# Variants of a minibinder against a universal stress protein

The starting design is a 94-residue minibinder that lays its fourth strand alongside a strand of its target, a universal stress protein from Methanomicrobia, and rests two helices on the neighboring surface. All structures and binding effects described here are computed, not measured.

Target sequence: MTNSKLFEKILIATDGSEKNKSAVEEAVKIARACGSTVYAVYVMDESLMKSAVEVPIAENLYRRIRDEGEEAVNRVKESAQGVNLETFILSGRPARVITEFAEQKAVDLIVVGTQGKSGIERFLLGSVADEVIRNADCPVLAIKSRK

Starting design: GIEPLASQRLILRVPVEQSDGRIVEYIAVADVTLVREGRRRAAVVPLPVYRASTGELELDLELKIPERFLRRTGLSPEEVIARLVPMTRSDNNQ

Binder residues D60, E62 and K64 form backbone hydrogen bonds with target K144, A142 and V140, respectively. The binder's helices cover a hydrophobic patch that includes target L6, F7, I30 and A33. At one end of the paired strands, binder R40 and R68 form salt bridges with target D137; at the other, binder E58 and D60 do so with target R146.

Each trial makes one mutation in the binder and is compared with the reference, the best design up to that point.

1. L63->V shortens a leucine on the pairing strand that lies against target L141. The variant ranks worse than the reference. Valine only grazes target V140 and L141, which suggests that it lacks the reach to maintain the packing.

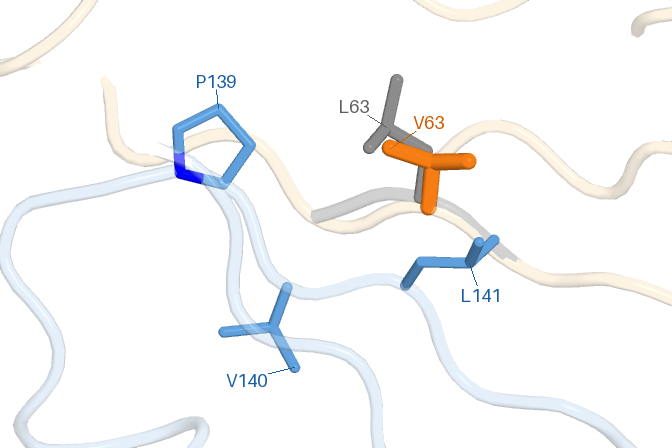
L63->V beside target P139, V140 and L141, with the old side chain in gray, the new one in orange and target residues in blue. The close-ups each come from a single predicted structure, whose polar contacts are dashed; the text counts only contacts that most of the models share.

2. I65->Y puts an aromatic ring on the same strand, where isoleucine just brushes target P139. Computed binding goes down sharply. No reliable bound arrangement emerges, so there are no new contacts to inspect; tyrosine may simply be too large for the space.

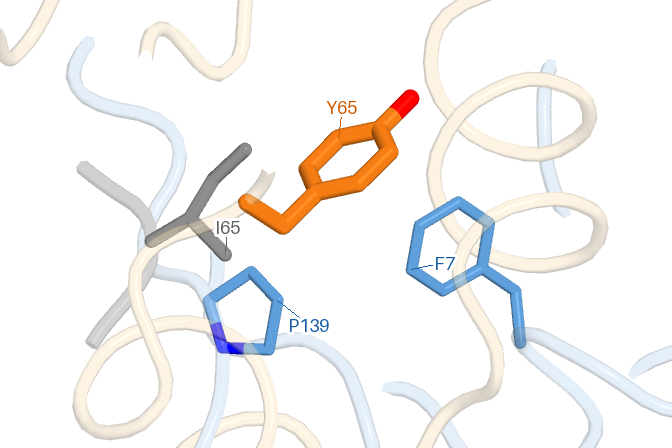
I65->Y laid onto the reference pose, with target F7 and P139.

3. R68->H replaces the arginine in the first helix that forms a salt bridge with target D137. The predicted effect is strongly positive, and this variant becomes the reference. Histidine sits against D137 and hydrogen-bonds to its backbone, so a compact polar ring may suit this loop better than a long, flexible charge. The far end of the strand also shifts: binder E58 and D60 lose their salt bridges to target R146, while E58 gains a backbone hydrogen bond with target K147. The benefit may therefore not be wholly local.

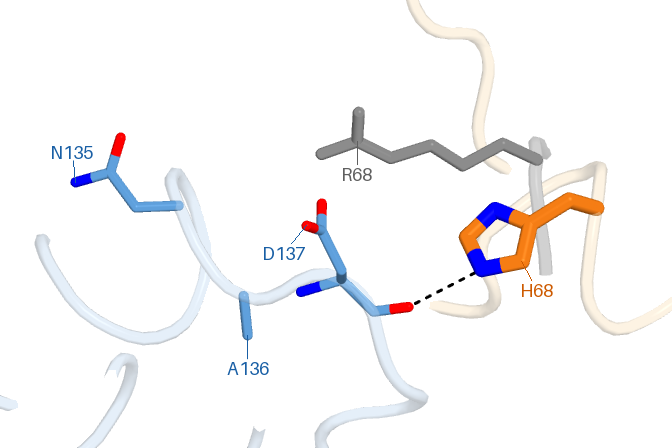
R68->H beside target N135, A136 and D137.

4. I65->S puts a small polar residue in place of the strand isoleucine that lightly touches target P139. The variant scores far below the reference and cannot be placed on the target with confidence. So faint a contact does not explain why both serine and tyrosine fare badly. Isoleucine may instead support the binder's own packing and strand shape.

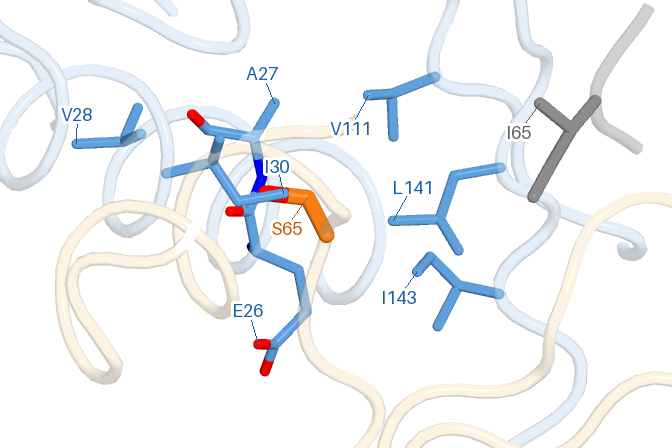
I65->S laid onto the reference pose, with target E26, A27, V28, I30, V111, L141 and I143.

5. M87->K changes a methionine in the second helix that nestles among target L6, I30, A33 and C34. The mutation is computed to be highly unfavorable. Lysine still reaches I30 and A33 but gives up L6 and C34. The two side chains are similar in length, so the likely cost is bringing a charge into a nonpolar patch.

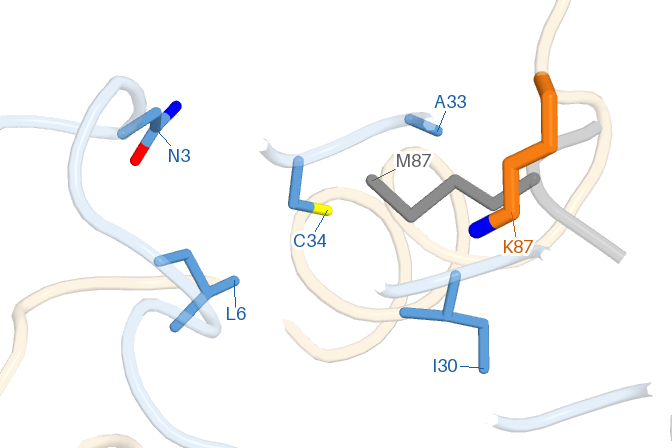
M87->K among target N3, L6, I30, A33 and C34.

6. P66->F replaces the proline at the end of the pairing strand, which rests on target D137, C138 and P139. This variant ranks far worse, and its position on the target is uncertain. Proline probably fixes the backbone where the strand gives way to the first helix, while fitting closely against the target loop. Phenylalanine would remove that constraint and add bulk.

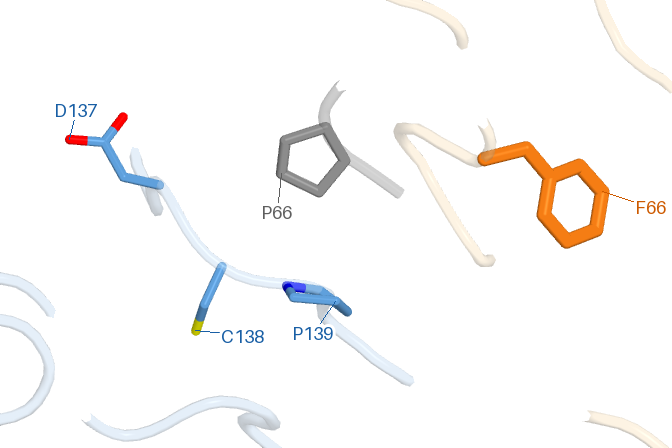
P66->F laid onto the reference pose, with target D137, C138 and P139.

7. L63->A reduces the leucine that contacts target L141 to a methyl side chain. Computed binding goes down steeply, leaving no dependable model of the complex. Together with the milder loss for valine, this suggests that the position needs enough hydrophobic bulk to reach L141.

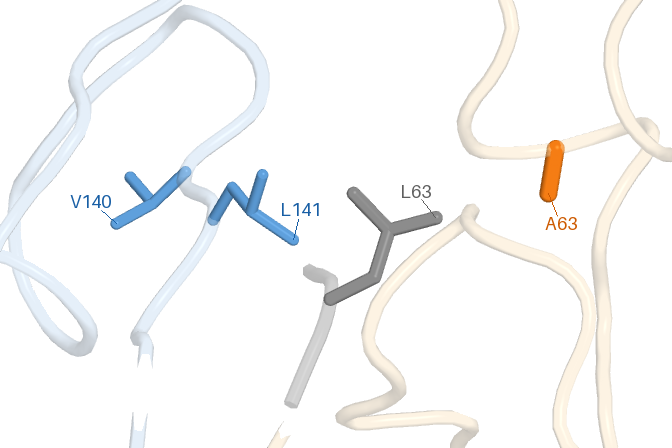
L63->A laid onto the reference pose, with target V140 and L141.

8. L84->F enlarges a leucine in the second helix that touches target I30 and L141. The predicted effect is strongly negative. Phenylalanine touches the same residues, and the one contact lost is between binder E62 and target K144, so the contacts offer little explanation. The rigid ring may disturb how the helix seats.

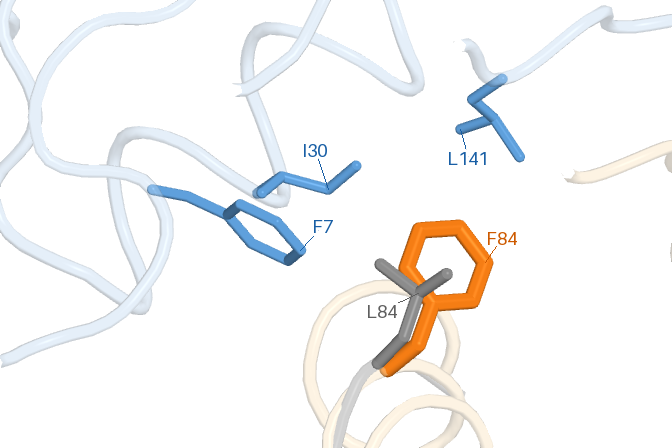
L84->F beside target F7, I30 and L141.

9. E58->R reverses the charge of a residue early in the pairing strand, whose backbone hydrogen-bonds with that of target K147. The variant scores far below the reference. That bond disappears, and the arginine lies near target R146, another positive charge. Binder L59 also loses its contact with R146, and binder D60 its backbone bond with target S145, as though repulsion were loosening this end of the strand.

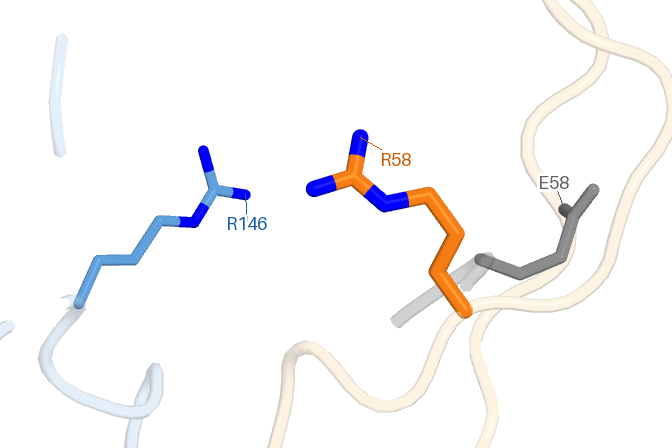
E58->R beside target R146.

10. L63->Y sets a larger, aromatic residue where leucine meets target L141. It is computed to be very unfavorable, and no trustworthy binding geometry results. Since valine and alanine also fall short, the site seems to select for leucine's size and shape, with tyrosine perhaps overfilling it.

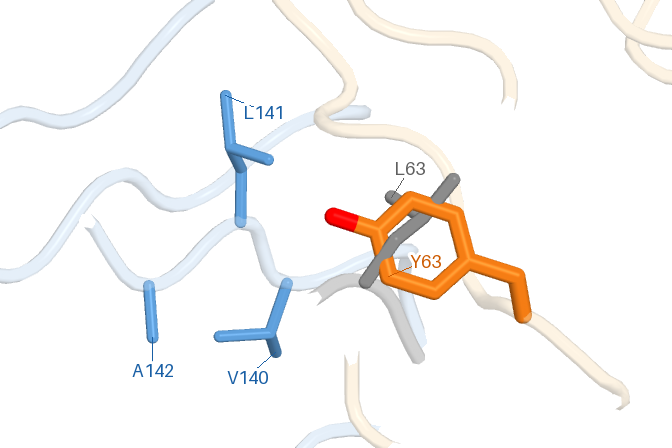
L63->Y laid onto the reference pose, with target V140, L141 and A142.

11. L61->V shortens a strand leucine lying across target L141 and I143. The variant ranks worse. Valine keeps both contacts, but binder E58, L59 and D60 lose interactions with target K147, R146 and K144, respectively. The cost may lie in that neighboring stretch more than at the valine itself.

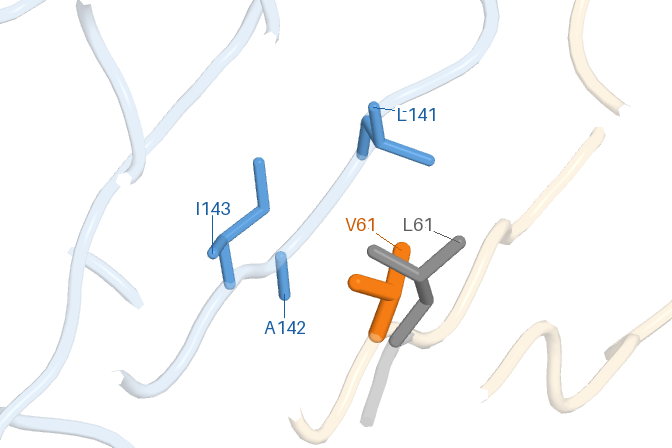
L61->V beside target L141, A142 and I143.

12. E62->L replaces a strand glutamate whose backbone pairs with target A142 and whose side chain lies along target K144 in a salt bridge. Computed binding goes up, and the variant, carrying both H68 and L62, becomes the reference. Leucine keeps the backbone bond and settles against target L125; covering that nonpolar surface is plausibly worth more than the salt bridge. Elsewhere, binder I2, F69 and N93 gain contacts with target R134, F7 and K29, respectively, while binder E58, L59 and D60 lose contacts with the target's tail.

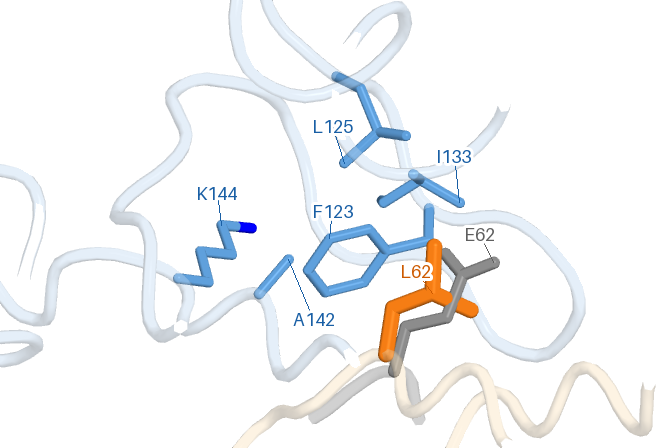
E62->L among target F123, L125, I133, A142 and K144.

13. L61->V is now made next to L62, again replacing a leucine that touches target L141 and I143. The predicted effect is neutral, and the reference stays. Valine retains both contacts. The interactions of binder E58 and L59 that were lost in trial 11 are already absent from this reference, which may be why the same mutation costs less here.

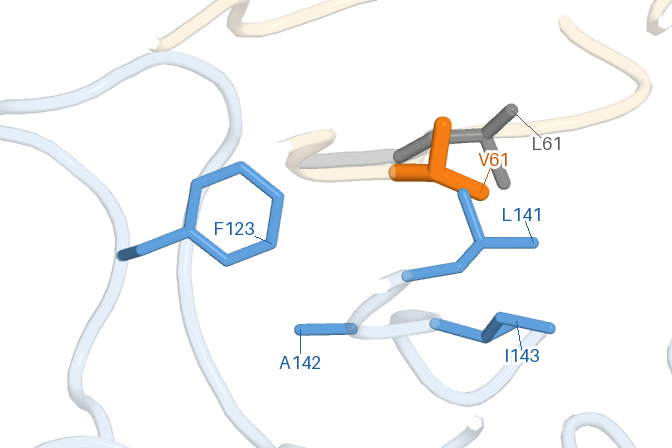
L61->V beside target F123, L141, A142 and I143.

14. L62->M substitutes a more flexible hydrophobic residue for the leucine that contacts target L125 and pairs with target A142. The variant scores about level with the reference and is not carried forward. Methionine keeps the backbone bond and leans on target F123 instead, while binder D31 and D60 gain salt bridges with target R122 and K144. This patch appears to accept either nonpolar side chain.

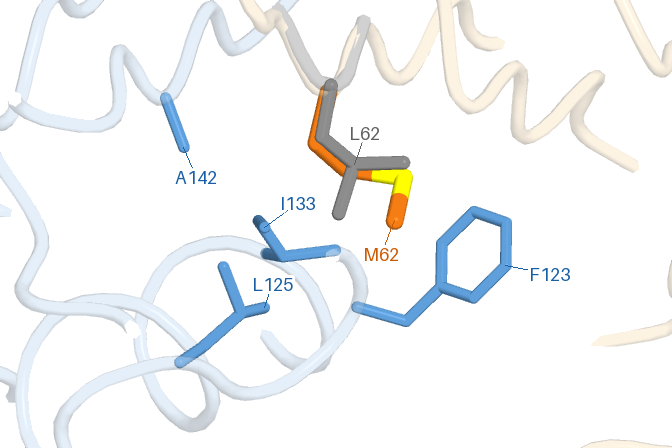
L62->M among target F123, L125, I133 and A142.

15. L61->A removes most of the side chain that spans target L141 and I143. Computed binding is essentially unchanged, and the reference keeps its leucine. Alanine only skims the target strand, but binder L59 now contacts target I143 and may compensate. As in trial 13, binder H68 loses its packing and a hydrogen bond with target D137 at no evident cost, so those contacts alone are unlikely to explain histidine's advantage.

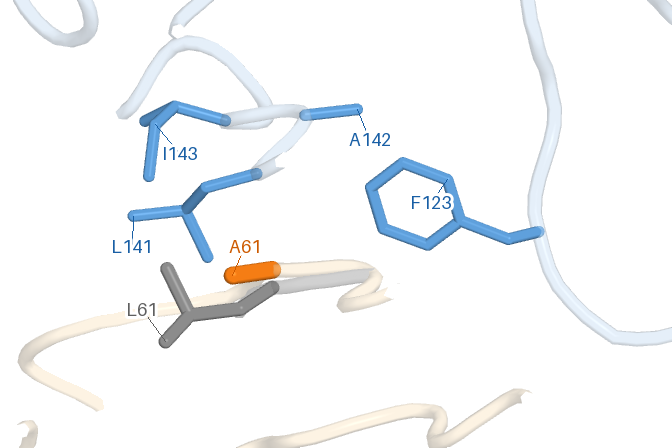
L61->A beside target F123, L141, A142 and I143.

16. L57->M changes a loop residue just before the pairing strand, in glancing contact with target R146. The variant ranks about the same, so the reference stands. Methionine makes a hydrogen bond to R146 through its backbone, and the choice between these side chains probably matters little at the rim of the interface.

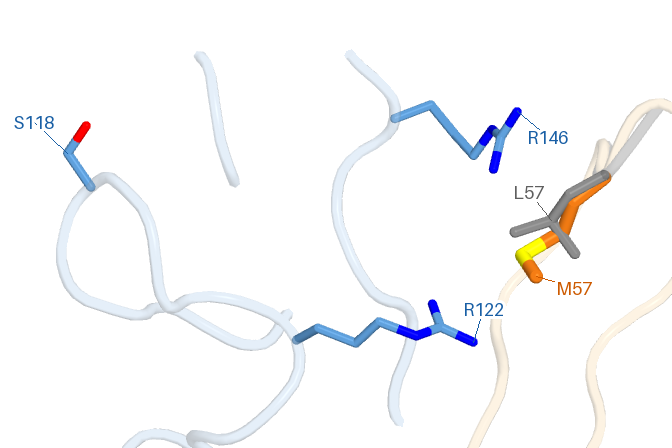
L57->M beside target S118, R122 and R146.

The best design overall comes from trial 12 and carries R68->H and E62->L. It ranks far better than the start, and its interface is predicted with confidence.

Final design: GIEPLASQRLILRVPVEQSDGRIVEYIAVADVTLVREGRRRAAVVPLPVYRASTGELELDLLLKIPEHFLRRTGLSPEEVIARLVPMTRSDNNQ

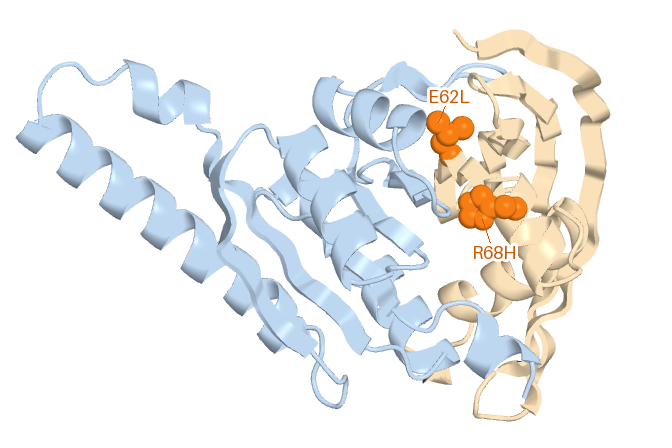
The whole final complex, with the target in pale blue, the binder in pale orange and the side chains from R68->H and E62->L as orange spheres.

For this target, the predictions favor a binder strand that pairs with the backbone of target V140, A142 and K144 and carries well-fitted hydrophobic side chains. Binder position 63 prefers leucine against target L141, and position 62 prefers leucine or methionine, near target L125 and F123, over glutamate. Where the strand ends, binder I65 and P66 are best retained, and histidine is favored over arginine at position 68, beside target D137. In the second helix, binder L84 and M87 suit the nonpolar patch around target I30.

The predictions disfavor aromatic replacements at binder positions 63, 65, 66 and 84, smaller side chains at 63 and 65, lysine at 87, and arginine at 58, next to target R146. They leave more freedom at binder position 57, which accepts methionine, and at 61, which accepts valine or alanine once L62 is in place.